The surface this antibody covers has a hydrophobic patch, an exposed strand and an acidic loop, with the target's N-terminal segment running alongside. It belongs to a bacterial BppU N-terminal domain-containing protein. Every structure and binding outcome here is computed, not measured.

The target: MAVQKNWEVDQNTTFKFQVQYTEDDEVTPIDLTGATAKMQVRDTKGGSKLAFTLTSPLGGITIDGPTGTLSIVITPTQTNKLFYPKSSYDVMVIDSNGNKIKIVEGFMTLSRSVTI

The starting antibody Fv: VH: EVQLVESGGGLVQPGGSLRLSCAASGFSLEYFWMNWVRQAPGKGLEWVGEIKNKADGGTTHYAESVKGRFTISRDDSKNSLYLQMNSLKTEDTAVYYCARGFSDLFRIPRNGKYYYPWGQGTTVTVSS VL: DIVMTQTPLSLSVTPGQPASISCKSSQSLVDSNGNTLLNWVLQKPGQSPQRLIYEVSNRLSGVPDRFSGSGSGTDFTLKISRVEAEDVGVYYCMQDRDGLTFGQGTKLEIK

The predicted pose of the binder on its target:
């Protein structure tokens, strides 16, 4: 079951965050060795226009398998592709057994760049 | 089950001292800033103070009404939070709650459930 | 200190009708990471407080989707699309950017 998390994203900036997948105790890491991850950002949920995609291991998502930690980096080029005031996203993990898990979803609210 | 349980409340005279405890279970206190909050009879919720986790410096901050009189401490090895209250005044009469605060690593439990627990509170009465 | 101002201070609502509570902070609640640290807390009669919504709009697990939060900067709103009997209690907005300061509370009652 996906956790909901909304972000405010500054246009034309690097945006980073980390998440850790844990047992129900909120602290014991789940080993994601051999897992892959994918994140997509769209203008609305369910059939909307794709702004960009992030993938592991080299497409903006890094997985530290033993700690269950995903490090996510969105580039300034990618944050410049956000045109709508509010976009939807989710992060999907495929574990080493092929199970597909949506771990987090929510909205990204755009703050437009003033600096040239 | 994620829980916070406060204890140590009681009746004390003005000028007296009292030490409250908060025991955490079902999660590790060391990853979180922790707070004390109080509620005077018939009144709203009032923040008392915070203590950051050790990774963020372990520093404390207090409401002006208690600064210099109250001290927050934590013992992460015992999964416990403490509030030492000195020079108590009648306006300190309240139910005292501990509350889990900020943590900078966004953790996603497998069951997808966050609780953000509050304790049940412990009652402090300061009167002559 | 960040002052939180809540309106109205009481609501009496017929079951099934919507409710709306406004909250205004004296300062921006946006932190250095761009997160807006506004929460909604419910205290049911005889119970300790419980958080419903964190960071403006994120519902905690088990919170019904009839509860929604919105706002930005210093102005925030909690909406309940259809009030049920179990929703009675005192609702507080709370900031956790600098300590944990609370609005005055809004008592929700059923007509």
């Amino acid at each position: 079951m996906a956790v909901q998390k909304n972000w405010e994203v500054d246009q034309n900036t690097t945006f980073k965050f980390q998440v850790q997948y844990t047992e129900d105790d909120e602290v014991t890491p789940i080993d994601l060795t051999g897992a892959t991850a994918k994140m997509q950002v769209r203008d609305t949920k369910g059939g909307s226009k794709l702004a960009f995609t992030l993938t592991s291991p080299l497409g903006g998502i890094t997985i530290d398998g033993p700690t269950g930690t995903l490090s996510i980096v969105i580039t300034p080029t990618q944050t410049n592709k956000l045109f709508y005031p509010k976009s939807s996203y989710d992060v999907m993990v495929i574990d080493s057994n092929g199970n597909k898990i949506k771990i987090v979803e929510g909205f990204m609210t755009l703050s437009r760049s003033v600096t040239i | 089950e994620v829980q916070l349980v406060e204890s140590g409340g009681g009746l004390v005279q003005p000028g007296g001292s009292l030490r409250l405890s908060c025991a955490a279970s079902g999660f590790s206190l060391e990853y979180f800033w922790m707070n004390w909050v109080r509620q005077a009879p018939g009144k709203g919720l009032e923040w008392v103070g915070e203590i950051k986790n050790k990774a963020d410096g372990g520093t404390t901050h207090y409401a002006e009404s208690v600064k210099g009189r109250f001290t927050i401490s934590r013992d992460d090895s015992k999964n416990s939070l403490y509030l030492q209250m000195n020079s108590l005044k009648t306006e300190d009469t309240a139910v005292y709650y501990c509350a889990r605060g900020f943590s900078d690593l966004f953790r996603i439990p497998r069951n997808g459930k966050y609780y953000y627990p509050w304790g049940q509170g412990t009652t402090v009465t300061v009167s002559s | 200190d960040i002052v939180m101002t809540q309106t109205p201070l009481s609501l009496s609502v017929t079951p099934g009708q919507p409710a709306s509570i406004s909250c205004k902070s004296s300062q921006s609640l946006v932190d250095s990471n761009g997160n807006t640290l506004l929460n909604w807390v419910l205290q049911k009669p005889g119970q300790s407080p419980q958080r419903l919504i964190y960071e403006v709009s994120n519902r905690l697990s088990g919170v019904p989707d009839r509860f929604s939060g919105s706002g930005s900067g210093t102005d925030f709103t909690l909406k309940i699309s259809r009030v049920e009997a179990e929703d009675v209690g005192v609702y507080y907005c709370m900031q956790d950017r600098d300590g944990l300061t609370f609005g005055q509370g809004t008592k929700l009652e059923i007509k």

H: and L: mark the heavy and light chains, each numbered sequentially, and target residues have no prefix. Initially, CDR-H3 pairs its backbone with Q20 and T22, sets H:F106 and H:I108 against the hydrophobic patch, and meets E23 and E26 with arginines. The light chain follows Q4 through E8.

## Around CDR-L2

With L:Y54→Q/L:R59→Q, predicted binding is essentially unchanged. The framework tyrosine's hydrogen bond to the Q4 backbone disappears, and neither glutamine settles against the target. New CDR-H3 hydrogen bonds may compensate. We keep the starting design.

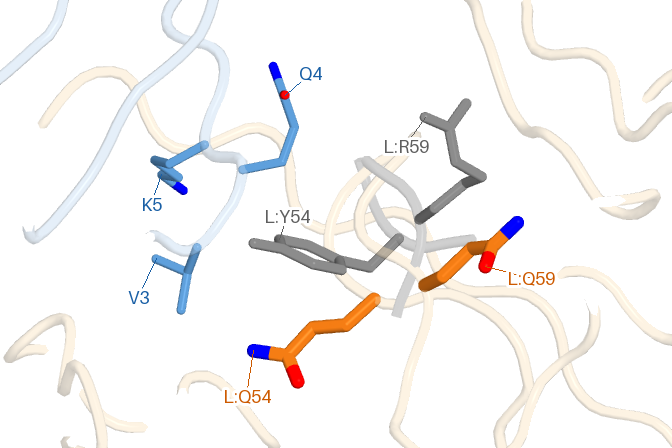
L:Y54→Q/L:R59→Q near V3, Q4 and K5, with old side chains gray, new ones orange and target residues blue. In every panel, a dashed line is a polar contact in that particular model; the discussion ignores those that don't recur across predictions.

## Serines and a tryptophan

H:R107→S/H:I108→S/L:E55→W is predicted to weaken binding. H:I108 packs against V3, V19, Y21, I103 and V104; serine preserves the backbone pairing but packs only against I103. Meanwhile, L:W55 touches K5 without the former salt bridge. An underfilled hydrophobic patch is a plausible cause, though the mutations are not separated.

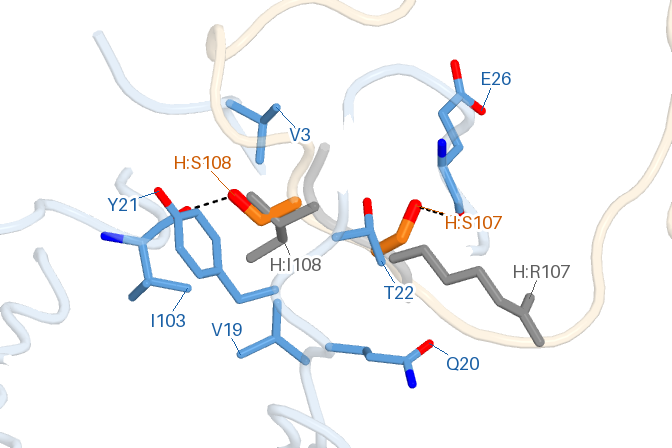
H:R107→S/H:I108→S amid V3, V19, Y21, T22, E26 and I103.

## Smaller side chains in CDR-H3

H:I108→V/H:P109→G/H:Y115→F comes out far behind in the prediction. No reliable bound structure emerges, so we cannot read new contacts. Valine may fill the patch less well, and glycine may loosen the loop where proline rests against D24 and E26.

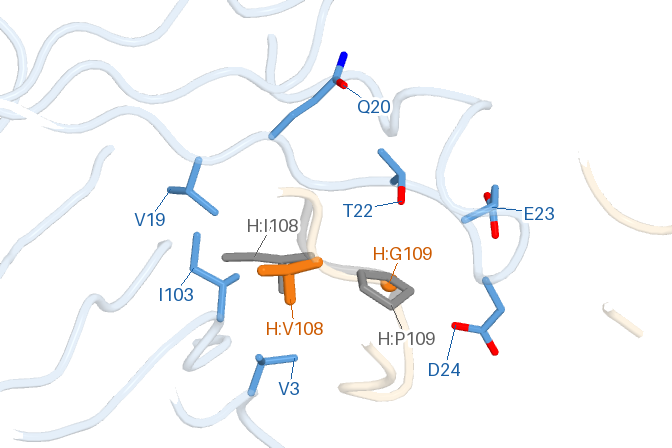
H:I108→V/H:P109→G near V3, V19, T22, D24 and I103.

## Aromatics on the heavy chain

For H:F32→Y/H:G112→W, predicted binding is much weaker, and the antibody's placement is uncertain. H:F32 has no lasting contact beforehand, while H:G112 only grazes M1 and V3. Perhaps tryptophan crowds that space or disfavors a loop shape that glycine allows.

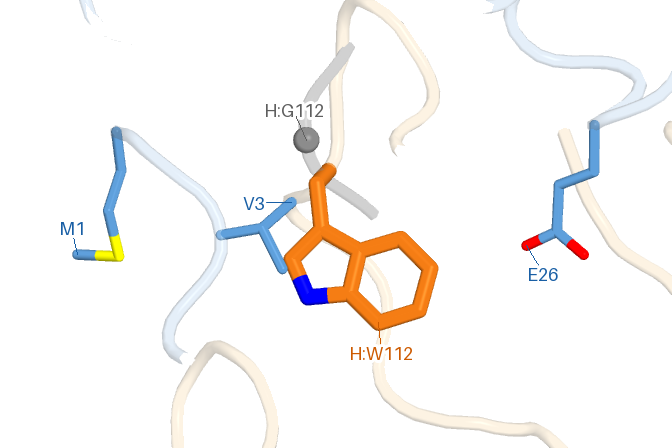
H:G112→W beside M1, V3 and E26.

## A pair of isoleucines

The mutant H:L105→I/H:Y114→I is expected to be a much stronger binder. H:I105 adds V19 to leucine's contacts with Q18 and Q20, and H:I114 still meets V3 with a smaller side chain. Beta-branched isoleucine favors extended backbones, which may suit H:105 beside the target strand. Either mutation could be responsible, and both enter the best design so far.

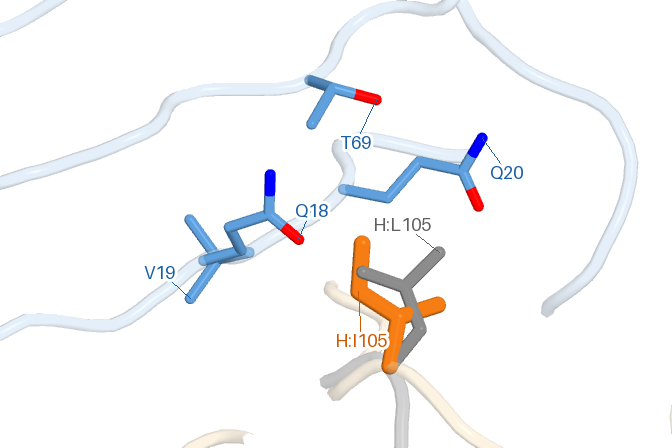
H:L105→I alongside Q18, V19, Q20 and T69.

## Along CDR-L1

L:V30→L/L:N35→T falls behind that design in the prediction. Leucine reaches E8, while threonine keeps asparagine's hydrogen bond to K5 but gives up packing against W7. Hydrogen bonds form at E8, and L:N58 loses one to the N6 backbone. This exchange does not clearly explain the result.

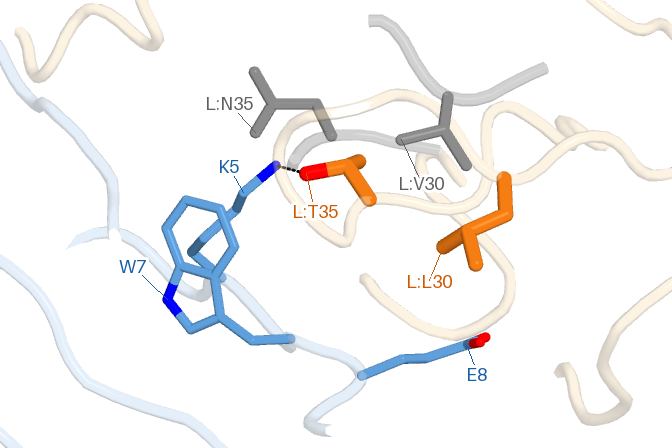
L:V30→L/L:N35→T facing K5, W7 and E8.

## An asparagine on each chain

Predicted binding is weaker with H:N111→S/L:N33→Y. Serine retains hydrogen bonding to D24 but loses the packing there, while tyrosine settles against Q18. Elsewhere, H:R110 leaves Y21 and L:N58 leaves Q4. We cannot tell which mutation carries the cost.

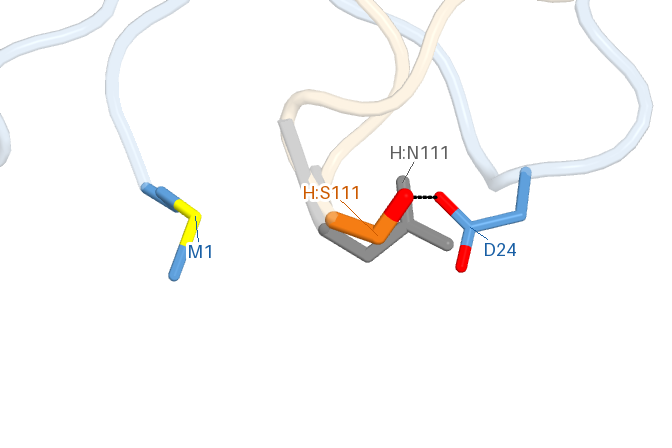
H:N111→S near M1 and D24.

## Lysine and threonine

H:Y115→K/L:N35→T is predicted to strengthen binding and becomes the best design so far. H:K115 keeps its backbone hydrogen bond to E26 and adds a bond to the D24 backbone, bringing positive charge toward the acidic loop. L:T35 still bonds to K5, while its neighbors engage E8. That threonine also appears in an earlier losing mutant, so its partner mutation seems to matter.

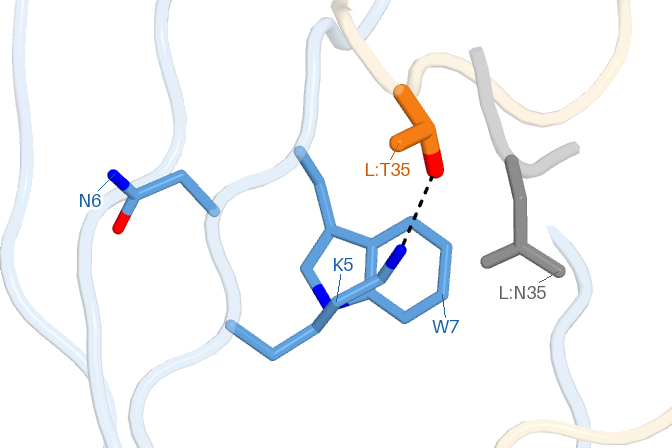
L:N35→T beside K5, N6 and W7.

## Polar substitutions

H:F102→E/H:I114→H/L:T35→N is expected to be a weaker binder. Histidine gives up isoleucine's packing against V3, and the restored asparagine touches W7 without bonding to K5. H:E102 finds no steady partner. Both the lost hydrophobic contact and extra negative charge facing an acidic target could contribute.

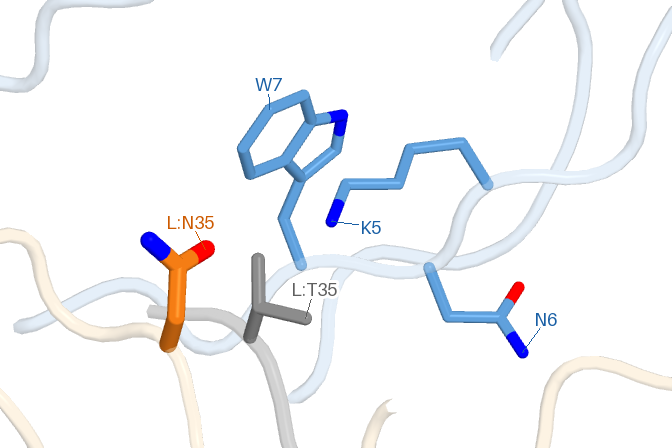
L:T35→N next to K5, N6 and W7.

## A ring on each chain

With H:R110→F/L:G34→W, predicted binding weakens. Phenylalanine preserves packing against Y21 and I30 and backbone pairing with T22, but cannot replace arginine's salt bridge to E23. L:W34 reaches F15 while losing glycine's backbone bond to E8. The rings apparently do not repay those polar losses.

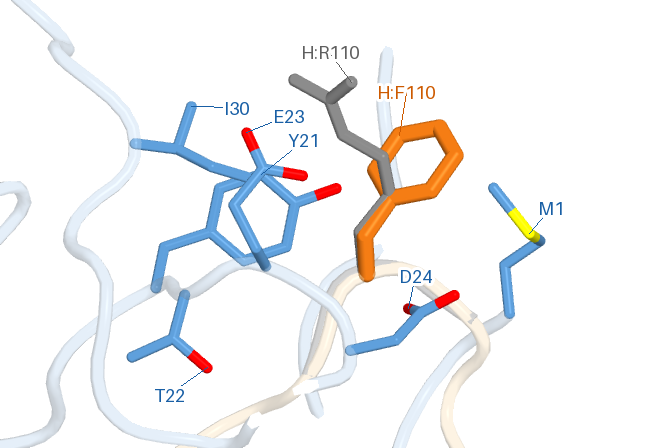
H:R110→F among Y21, T22, E23 and I30.

## Tryptophan and histidine

H:S28→W/H:R110→H is predicted to weaken binding greatly. Tryptophan rests against V27 from CDR-H1. Histidine, shorter than arginine and usually neutral, keeps Y21, T22 and I30 but loses E23. Both replacements of H:R110 thus point toward that salt bridge, although neither is tested alone.

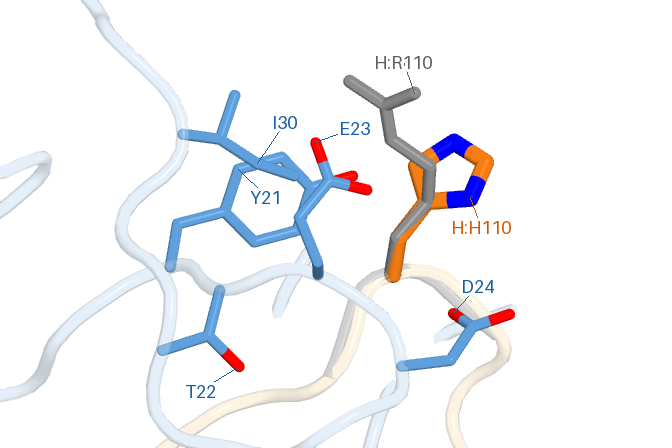
H:R110→H near Y21, T22, E23 and I30.

## Tyrosine and alanine

The prediction puts H:I114→Y/L:T36→A far behind. Tyrosine still touches V3 and adds E26, but neighboring H:K115 loses its bond to D24. Alanine lacks the hydroxyl that bonds to E8, and L:V30 and L:G34 lose their E8 contacts too. Either disturbance could matter.

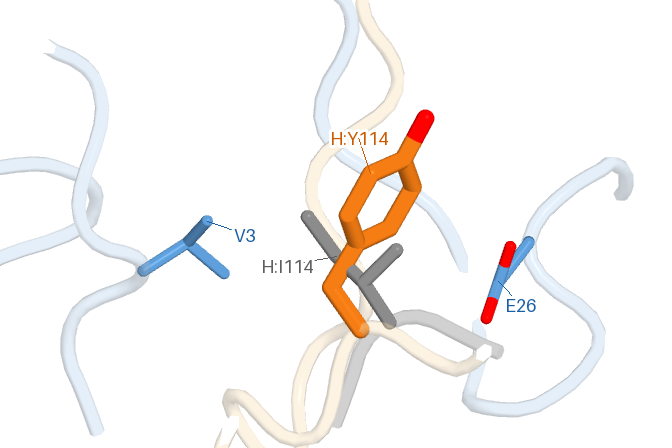
H:I114→Y with V3 and E26.

## Across three loops

H:N53→D/H:N111→S/L:L37→R comes out ahead in the prediction, and all three mutations join the best design so far. Neither H:53 in CDR-H2 nor L:37 in CDR-L1 steadily contacts the target, before or after. H:S111 keeps hydrogen bonding to D24, while H:R107 gains contacts with T22 and E26. The same serine occurs in an earlier losing mutant, so indirect help from its new companions is plausible.

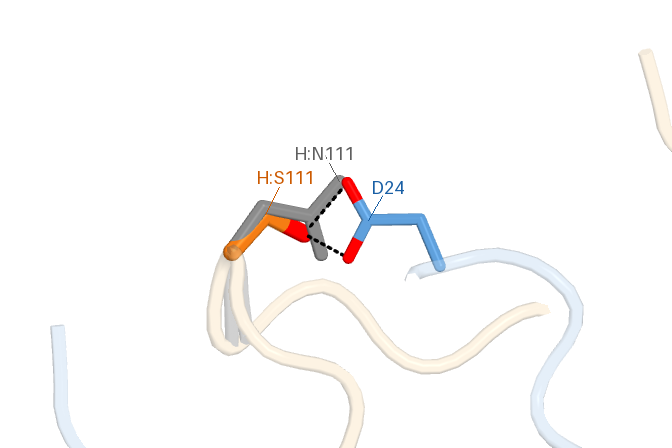
H:N111→S beside D24.

## Lysines and a glycine

Predicted binding is much weaker for H:G26→K/H:P109→K/L:T35→G. H:K109 gains a salt bridge to E26, yet H:K115 loses its hydrogen bonds to the acidic loop. L:G35 loses the bond to K5, and H:K26 has no stable partner. Proline's hold on loop shape may be worth more than added charge.

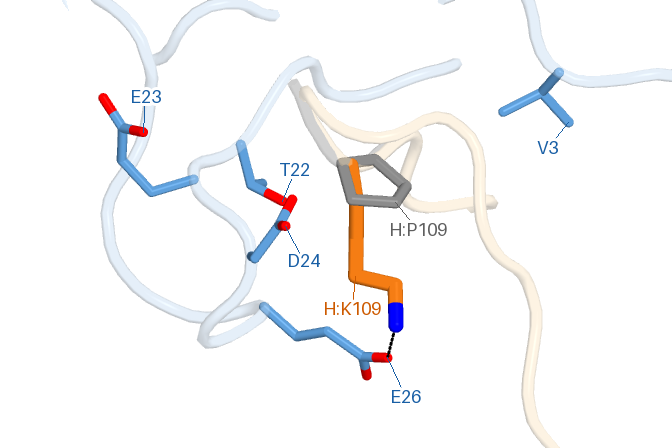
H:P109→K facing E23, D24 and E26.

## Leucine and phenylalanine

H:R107→L/L:Y54→F is expected to be a far weaker binder. Leucine touches Q20 but loses arginine's packing against T22 and hydrogen bonds to Q20 and E26. Phenylalanine cannot bond to Q4. Because the first mutant tolerates losing that Q4 bond, suspicion falls mainly on H:L107.

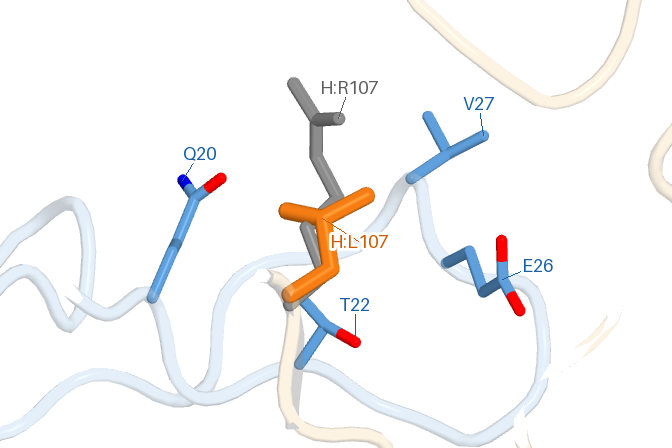
H:R107→L among Q20, T22, E26 and V27.

## Tyrosines and an asparagine

H:P109→Y/L:V30→N/L:E55→Y is predicted to weaken binding sharply, with no dependable bound structure to inspect. It replaces the proline against D24 and E26, the valine against E8 and the glutamate paired with K5. Any of these losses might contribute.

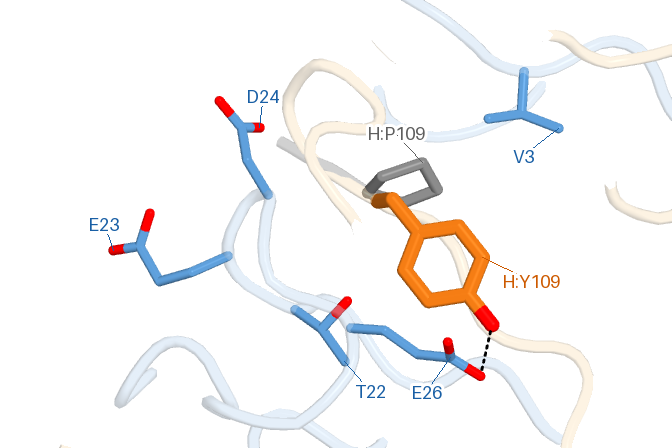
H:P109→Y near T22, E23, D24 and E26.

## What this target wants

The best design overall carries H:N53→D/H:L105→I/H:N111→S/H:Y114→I/H:Y115→K/L:N35→T/L:L37→R. Its predicted binding is much stronger than the starting antibody's, and its interface is modelled with confidence.

Its sequence: VH: EVQLVESGGGLVQPGGSLRLSCAASGFSLEYFWMNWVRQAPGKGLEWVGEIKDKADGGTTHYAESVKGRFTISRDDSKNSLYLQMNSLKTEDTAVYYCARGFSDIFRIPRSGKIKYPWGQGTTVTVSS VL: DIVMTQTPLSLSVTPGQPASISCKSSQSLVDSNGTTRLNWVLQKPGQSPQRLIYEVSNRLSGVPDRFSGSGSGTDFTLKISRVEAEDVGVYYCMQDRDGLTFGQGTKLEIK

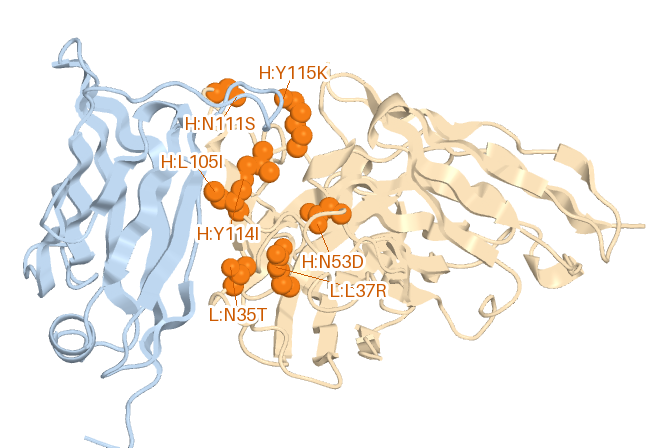
The final complex, with the target pale blue, the binder pale orange and mutated side chains as orange spheres.

The predictions favor a CDR-H3 that pairs its backbone with Q20 and T22 and covers the neighboring surface with hydrophobic side chains: aromatic H:F106 and branched H:I105, H:I108 and H:I114. Around the acidic loop, they favor positive charge and hydrogen bond donors. H:R100 and H:R110 form salt bridges with E26 and E23, while H:R107, H:S111 and H:K115 supply hydrogen bonds. On the light chain, acidic L:E55 and polar L:T35 meet K5, and compact L:V30 and L:G34 sit against E8.

Because the mutations come in groups, the warnings are inferences. The predictions argue against shrinking H:I108, replacing rigid H:P109, removing the arginines at H:107 and H:110, or putting bulky rings at H:G112, L:G34 and L:E55. They favor a binder that fills the hydrophobic patch and complements the acidic loop while preserving the shape of CDR-H3.